# A nanobody against a bacterial DUF1801 protein

An aspartate on one helix was the most distinctive residue of this site, a negative charge set directly beside a leucine. It belonged to the target, a bacterial DUF1801 domain-containing protein, whose sequence here may represent a single domain. The binder was a 112-residue nanobody (VHH), numbered sequentially rather than by an antibody scheme.

Target sequence: MDAFMMGLTEKEEAIISRLANSALDLSRDIREDVKWNALCYFKGDCAFVGIMPYKKYISVIFDRGVELDDTDNVLEGKGHTMRHIKIRCLEDLKEKNIGSYIAQSYELKEID

Starting nanobody: EVQLVESGGGLVQAGGSLRLSCVASGILDSDYAQAWYRQPPGNERDWVATIVGKVTLYADSVKGRFTVSRDNAKNTLYLQMNSLEPEDTATYYCWDGPSRIWGQGTLVTVSS

Backbone model:
Amino acid sequence: MDAFMMGLTEKEEAIISRLANSALDLSRDIREDVKWNALCYFKGDCAFVGIMPYKKYISVIFDRGVELDDTDNVLEGKGHTMRHIKIRCLEDLKEKNIGSYIAQSYELKEID
Amino acid sequence: EVQLVESGGGLVQAGGSLRLSCVASGILDSDYAQAWYRQPPGNERDWVATIVGKVTLYADSVKGRFTVSRDNAKNTLYLQMNSLEPEDTATYYCWDGPSRIWGQGTLVTVSS
Repeated sequence: MDAFMMGLTEKEEAIISRLANSALDLSRDIREDVKWNALCYFKGDCAFVGIMPYKKYISVIFDRGVELDDTDNVLEGKGHTMRHIKIRCLEDLKEKNIGSYIAQSYELKEID
Repeated sequence: EVQLVESGGGLVQAGGSLRLSCVASGILDSDYAQAWYRQPPGNERDWVATIVGKVTLYADSVKGRFTVSRDNAKNTLYLQMNSLEPEDTATYYCWDGPSRIWGQGTLVTVSS
């Protein structure tokens, strides 16, 4: 966690803090960990969302993104199941309704 | 600043039902978490239910008995509590994730 936060700009920290709360606020049993160079939130052993800073944006990553209802047309990516949403500023959090996508991903049934 | 006011608490016999309401003074962002918590006498505040968009999530202890809902037009969060047990006795609190604001609480007492 400390190493992940090291080197982030004040703007990136603010965005990531809001995203982290959006995941943690869903229930009491969510585990936070840094894996694969991303800040990840787990339901049991399954990472339901990952947060990865890039040079020009923060990527919010959904391993099962194809199963999410993309009413806002904000999911991007060409992977088999993985999709992501790009967050460039605090305003994007509301404009792209990111909290709803994180909650949907959390609700997905676990695959054995 | 958002203010939250809970109502609907009271004394009820085991097996009974109550509906709690939480009226917000400002607009709640339905794409982010609103939740119910409860604090049993002499115990820590414990999570009960969360709603984000169309997603509803419940603690195992209340699943199948409690239903969280939201009326966006009335800016009101509800908790329908059925099949109440003495262990459900607590002060119930409404919570808004984005603002991190708690309501003042409403007491529910379930008698055997």

Nothing was measured in a laboratory: every structure was computed, and each effect was judged from the predicted interface.

In the starting model, that aspartate, the target's D25, formed a salt bridge with R100 of the nanobody's CDR3 and packed against its W95. CDR1 reached the target's K94, CDR2 lay along the helix bearing its A103 and Y106, and the framework met its S27 and R28. Each variant was built on the best design so far and compared with it.

## The helical face around L26

Our model suggested that L57R with G97N greatly hindered recognition of the target. L57 in CDR2 had packed against the target's L26 and Y106, while G97 in CDR3 had grazed its D25. The variant had no reliable pose. A charge on a hydrophobic patch or a side chain in place of glycine could each have been responsible.

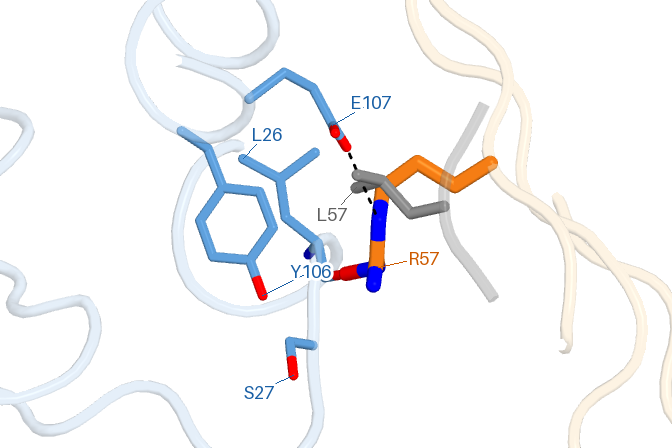
L57R is shown near the target's L26 and Y106, with the old side chain gray, the new one orange and target residues blue. Dashes in these pictures mark polar contacts in a single prediction; the text goes by what most predictions agree on, which may be fewer bonds.

The predicted effect of V52L on binding was strongly negative. V52 in CDR2 had rested on the target's A103, and with leucine the complex could not be placed confidently. Since both side chains are hydrophobic, the likely problem was shape, with leucine reaching too far toward the helix.

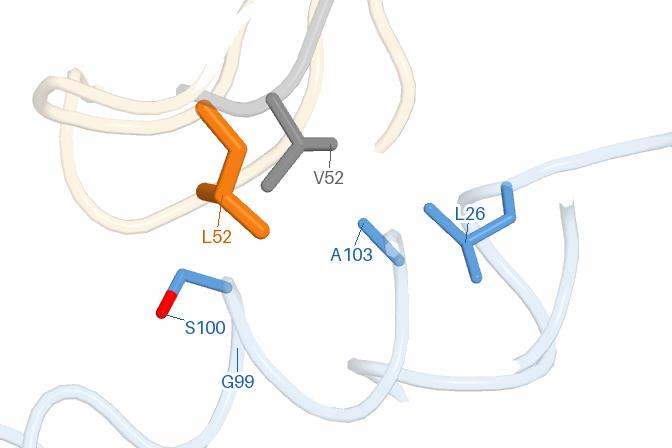
V52L is shown with the target's G99, S100 and A103.

The Y32F variant was set against the best design so far, and its predicted binding was far superior. In CDR1, the tyrosine had packed on the target's S22 and G99 and hydrogen-bonded to its L93 backbone; phenylalanine only brushed R18, S22 and L93. The binder's V52 gained packing on the target's G99, while its D31 lost a hydrogen bond to S100 and its V55 lost contact with E107. These contacts did not explain so large a gain, though removing the hydroxyl may have let the loops settle differently. Y32F was carried forward.

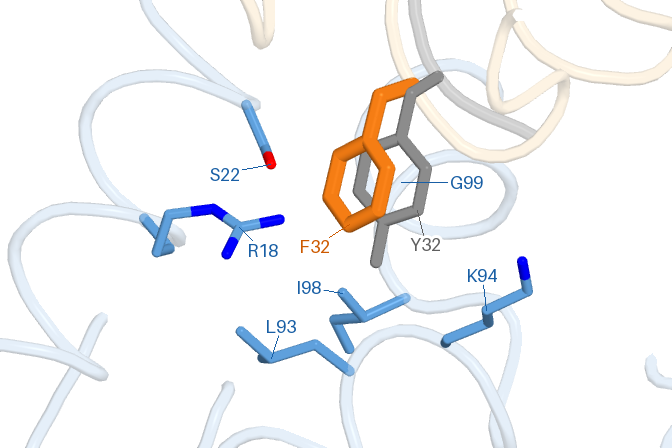
Y32F is shown among the target's R18, S22, L93 and G99.

The model indicated that A33I with L57F severely impaired recognition. A33 in CDR1 had lain at the fringe of the target's D25, and L57 had covered its L26, Y106 and E107. No dependable pose remained. Both substitutions added bulk, so crowding was plausible at either position.

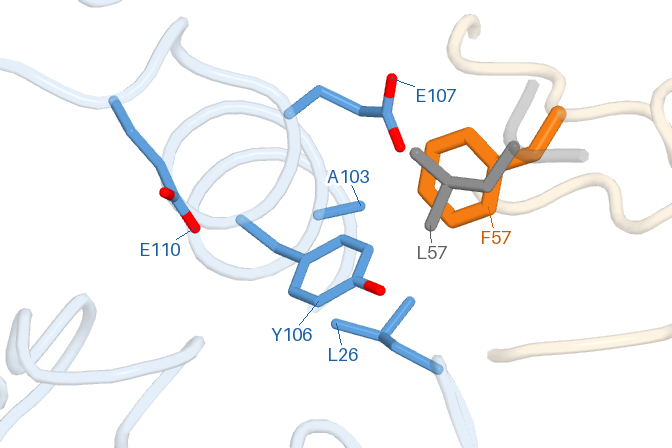
L57F is shown beside the target's L26, Y106 and E107.

## The polar contacts at D25, K94 and N97

The computed effect of R100K on binding was positive. Lysine kept the CDR3 salt bridge to the target's D25. Elsewhere, the binder's D31 gained packing on the target's K94, its V55 gained packing on S100, and its W47 hydrogen-bonded to the L26 backbone. Lysine's smaller charged group may have allowed closer seating, and the substitution was kept.

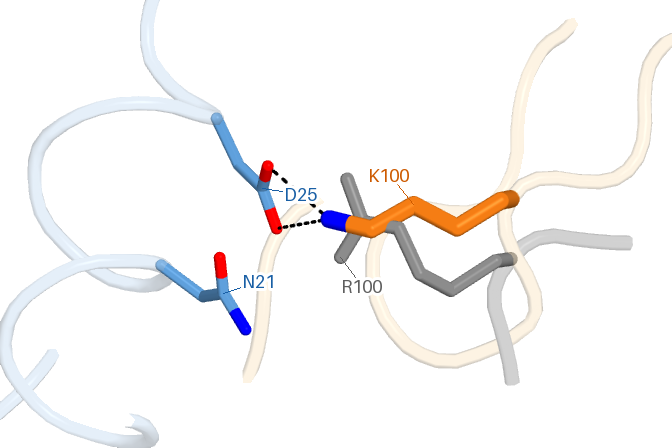
R100K is shown with the target's N21 and D25.

When the variant carrying D31Q and G53D was compared with the best design so far, its predicted binding was superior. In CDR1, Q31 traded a salt bridge with the target's K94 for hydrogen bonds to the K94 backbone and N97, packing on both residues. In CDR2, where glycine had made no lasting contact, D53 hydrogen-bonded to the target's N97 and S100 and packed on S100, which the binder's V55 no longer did. Amide and carboxylate groups seemed well matched to this polar patch. Both substitutions were retained, although their contributions could not be separated.

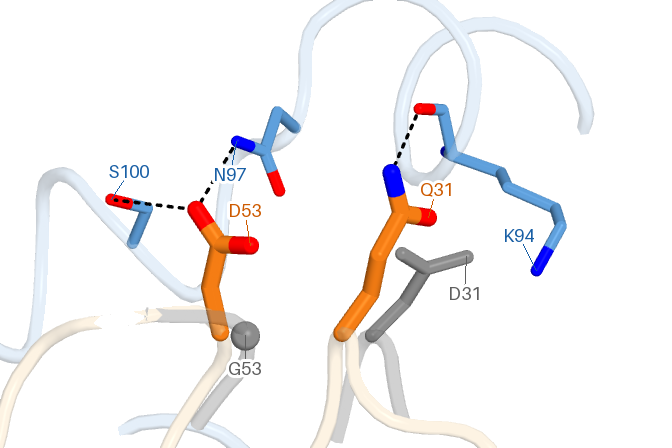
D31Q and G53D are shown with the target's K94, N97 and S100.

The model suggested that D29R with G97R greatly hindered recognition. D29 in CDR1 had formed a salt bridge with the target's K94, so arginine brought like charges together. The other arginine replaced the glycine beside the target's D25. No trustworthy pose emerged, and either repulsion or crowding might have been the cause.

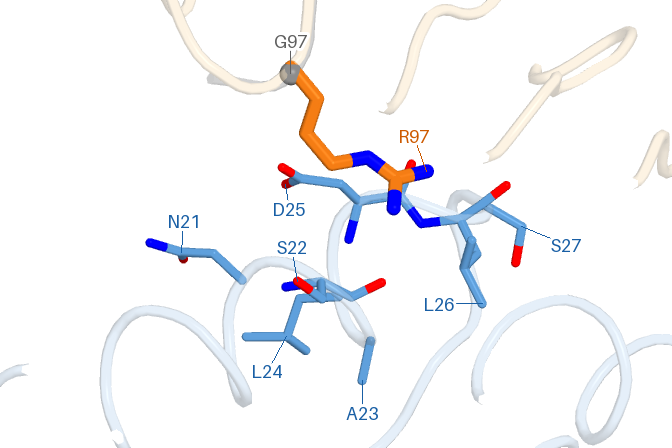
G97R is laid onto the earlier design's pose, near the target's N21, S22 and D25.

The predicted effect of F32I with D53Y was strongly negative, and the binding geometry became uncertain. F32 had only skimmed the target's S22, whereas D53 had hydrogen-bonded to its N97 and S100. The pair removed an aromatic ring from CDR1 and replaced a compact carboxylate with a bulky ring in CDR2; neither could be singled out.

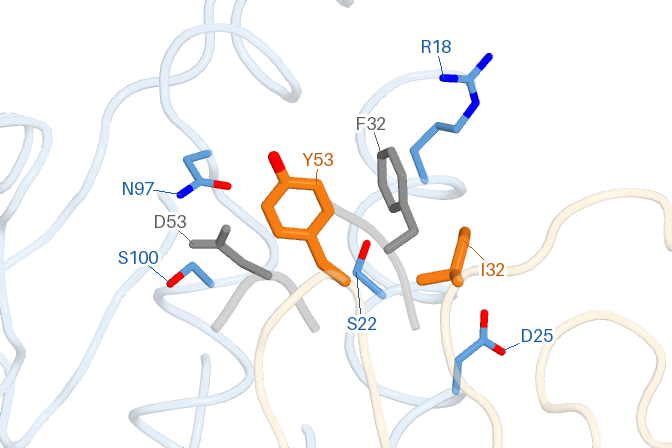
F32I and D53Y are shown with the target's S22, N97 and S100.

Set against the best design so far, the variant with A33I and D53E was far inferior in predicted binding. I33 extended alanine's packing on the target's D25 to S22 and L26, but E53 lost the hydrogen bonds to N97 and S100 and merely grazed K94. The pose shifted, and the binder's D29 and Q31 lost their hold on K94. New packing by its W47, V55 and L57 along the target's S100 to E107 stretch apparently could not replace that polar network.

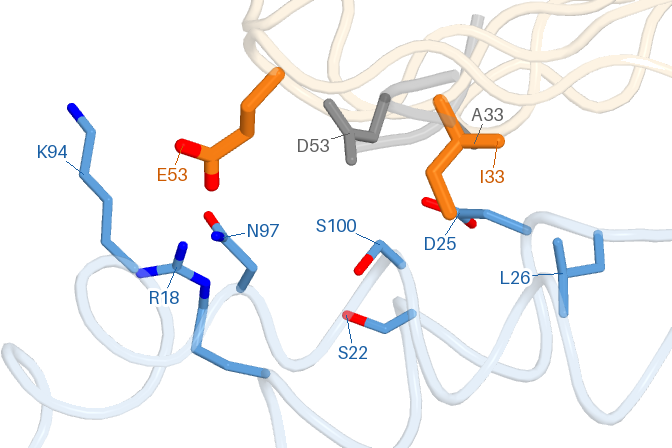
A33I and D53E are shown with the target's D25, L26, N97 and S100.

Our model suggested that G97H severely hindered recognition. The glycine had just touched the target's D25, and histidine left no credible pose. This single substitution showed that changing position 97 was enough to disrupt the predicted complex. As with asparagine and arginine, there may have been no room, or CDR3 may have needed glycine's backbone flexibility.

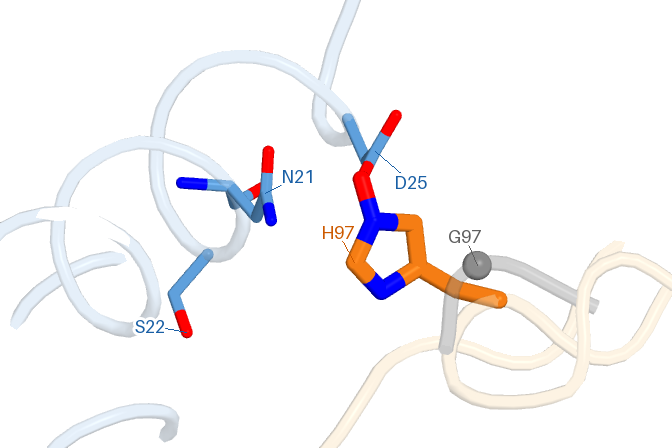
G97H is shown near the target's N21, S22 and D25.

The computed effect of D29F with V55Y was strongly negative. The pair removed the carboxylate that had bridged to the target's K94 and enlarged a CDR2 valine packed on its A103 and Q104. With no reliable pose to inspect, lost charge pairing and excess bulk remained equally possible explanations.

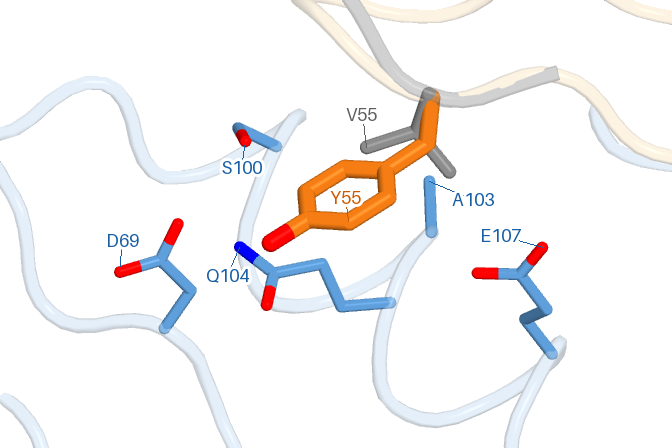
V55Y is laid onto the earlier design's pose, beside the target's A103, Q104 and E107.

## CDR2 and the surface near E107

The T56A variant was compared with the best design so far, and its predicted binding was indistinguishable. Threonine and alanine at this CDR2 position both made only glancing contact with the target's E107, so the hydroxyl probably contributed little. T56A was not adopted.

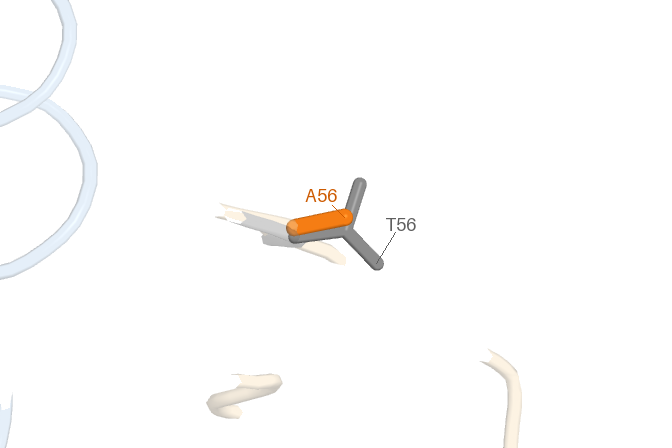
T56A is shown, with no target residue close enough to be drawn.

The model suggested that Y58V did not appreciably affect recognition. Neither side chain at this CDR2 position touched the target consistently, and the binder's Q31 lost packing on the target's N97 without evident cost. The tyrosine stayed.

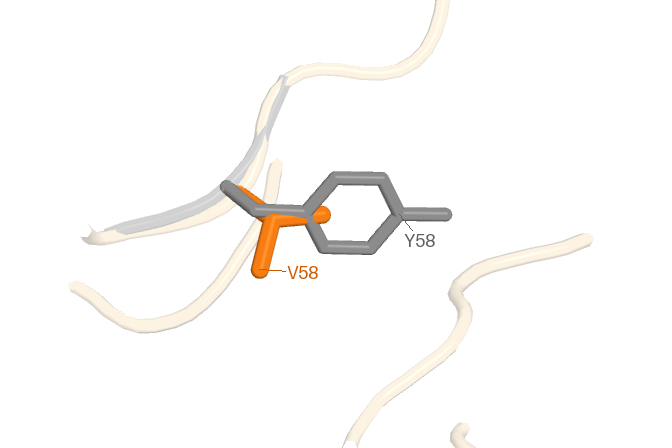
Y58V is shown, with no target residue near enough to appear.

The predicted effect of Q31D with L57V was negative. D31 regained the salt bridge to the target's K94 but gave up glutamine's hydrogen bonds, and the shorter V57 kept the target's Y106 and E107 but no longer reached L26. The binder's D53 also lost its contacts with the target's S100, where V55 now packed. Both polar and hydrophobic contacts had thinned, so either substitution could have mattered.

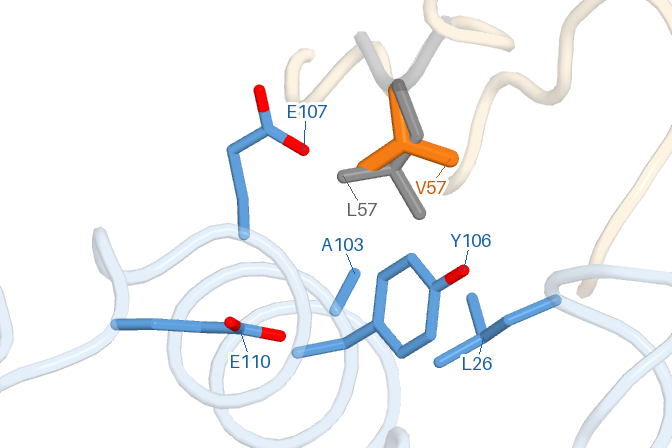
L57V is shown with the target's L26, Y106 and E107.

## The loops across both helices

Against the best design so far, the variant with F32L and V52I was far inferior in predicted binding. F32 had lightly touched the target's S22, and V52 had packed on its G99 and A103. Although both substitutions preserved hydrophobic character, no convincing pose survived. As with V52L, extra bulk at position 52 was a possible cause, but the lost ring could also have contributed.

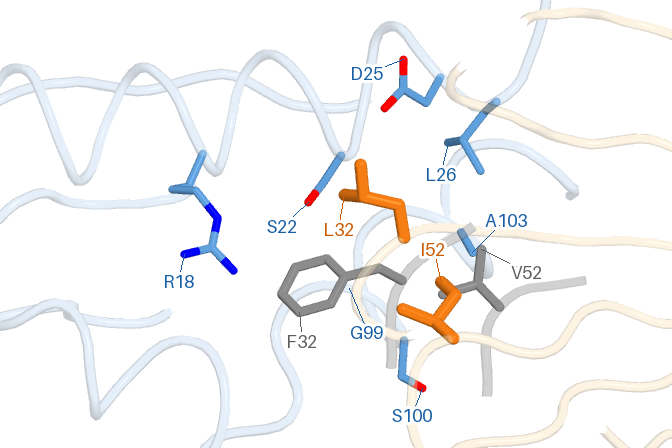
F32L and V52I are shown with the target's S22, G99 and A103.

The model indicated that D53R greatly hindered recognition. Aspartate had hydrogen-bonded to the target's N97 and S100, whereas the arginine variant had no dependable pose. Taken with the tyrosine and glutamate variants, this suggested that the position needed a short side chain, since even the variant that kept the negative charge had lost those bonds.

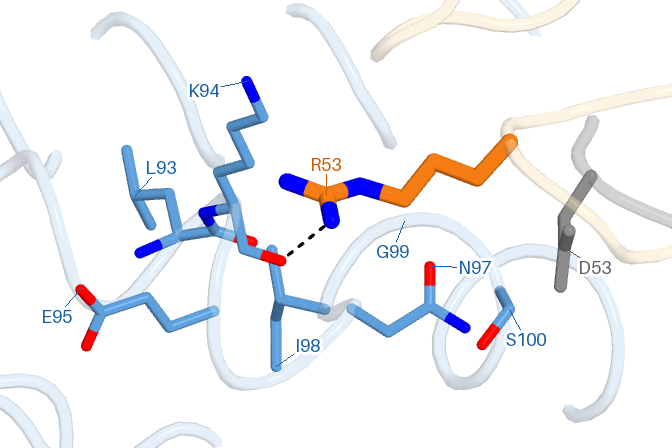
D53R is shown near the target's K94, N97 and S100.

The computed effect of Q31D with K100R, both returns to starting residues, was negative. D31 and R100 formed salt bridges with the target's K94 and D25, respectively, but glutamine's hydrogen bonds disappeared. The framework's E44 also lost its salt bridge to the target's R28, while the binder's V55 gained packing on E107. The result agreed with the earlier preference for lysine at position 100, without isolating either substitution.

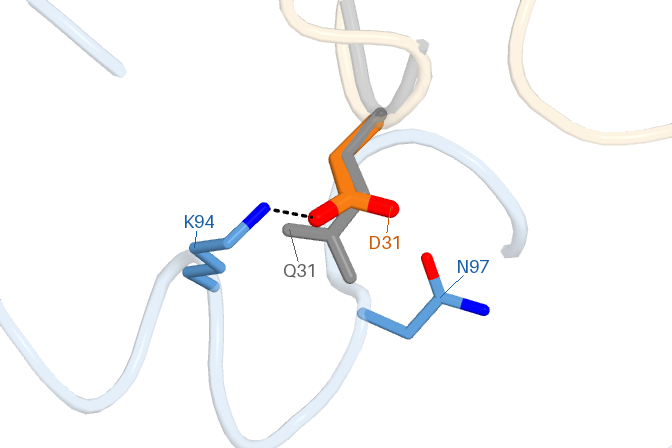
Q31D is shown with the target's K94 and N97.

When the variant with L57P and Y58F was set against the best design so far, its predicted binding was inferior. P57 still packed on the target's Y106 and E107 but lost L26. F58 grazed the target's E107, and the binder's V55 gained packing there. Because position 58 had tolerated valine, proline was the likelier cause, through shorter reach or a constrained backbone.

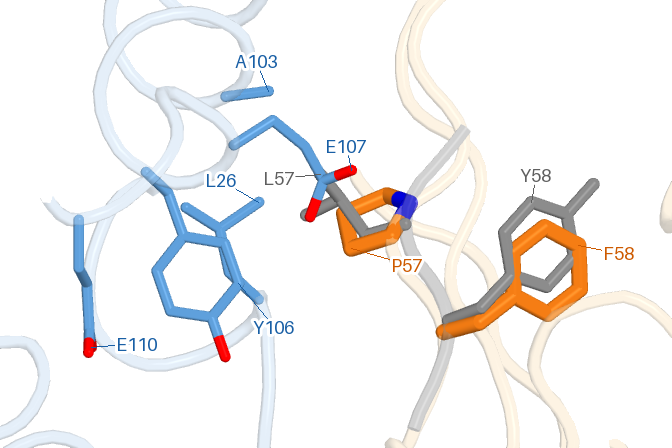
L57P and Y58F are shown with the target's L26, Y106 and E107.

Our model suggested that D29E with F32W severely hindered recognition. Glutamate lengthened the side chain that had paired with the target's K94, and tryptophan enlarged the ring beside its S22. The complex could not be placed with confidence, so contacts could not show which change in size mattered.

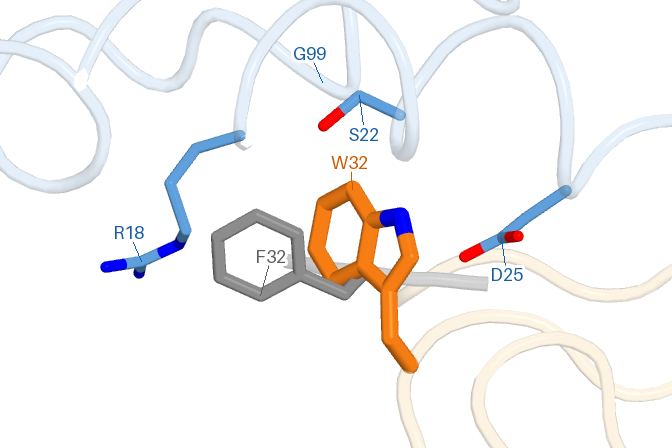
F32W is shown near the target's R18, S22 and D25.

## What the target wants from a binder

The best design overall carried D31Q, Y32F, G53D and R100K. Its modelled interface was confident, and its predicted binding was far better than that of the starting nanobody.

Final nanobody: EVQLVESGGGLVQAGGSLRLSCVASGILDSQFAQAWYRQPPGNERDWVATIVDKVTLYADSVKGRFTVSRDNAKNTLYLQMNSLEPEDTATYYCWDGPSKIWGQGTLVTVSS

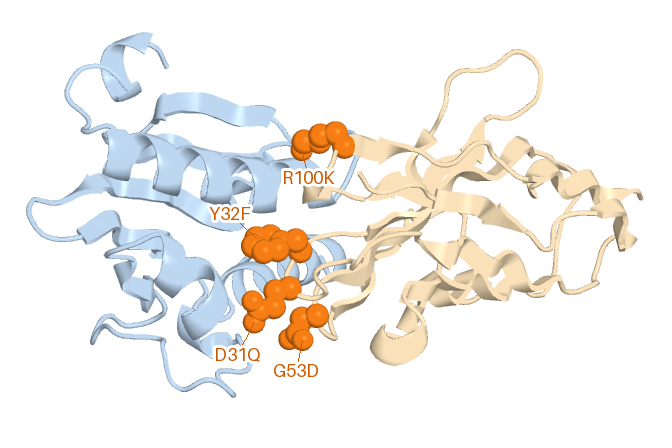
The final complex is shown with the target pale blue, the binder pale orange and side chains that differ from the start as orange spheres.

The predictions favored complementary charges: the binder's K100 against the target's D25, and its D29 against K94. The framework added salt bridges, never varied directly, from E44 and D46 to the target's R28 and from K63 to its E110. At the polar patch of the target's K94, N97 and S100, the favored partners were glutamine at binder position 31 and a short aspartate at 53.

For packing, the predictions favored valine at binder position 52 over the target's G99 and A103, and leucine at 57, long enough to reach L26 as well as Y106. The binder's W47, T50, V55 and W95 completed this surface. Phenylalanine was preferred at position 32 despite its light contact, while positions 56 and 58 tolerated smaller residues.

The clearest things to avoid were replacing the binder's G97 and lengthening the side chains at 52 or 53. Added bulk at 33, 55 or 57 and replacement of D29 also fared poorly, though only in paired substitutions. Throughout, the predictions favored closely fitted side chains over larger ones of similar chemistry.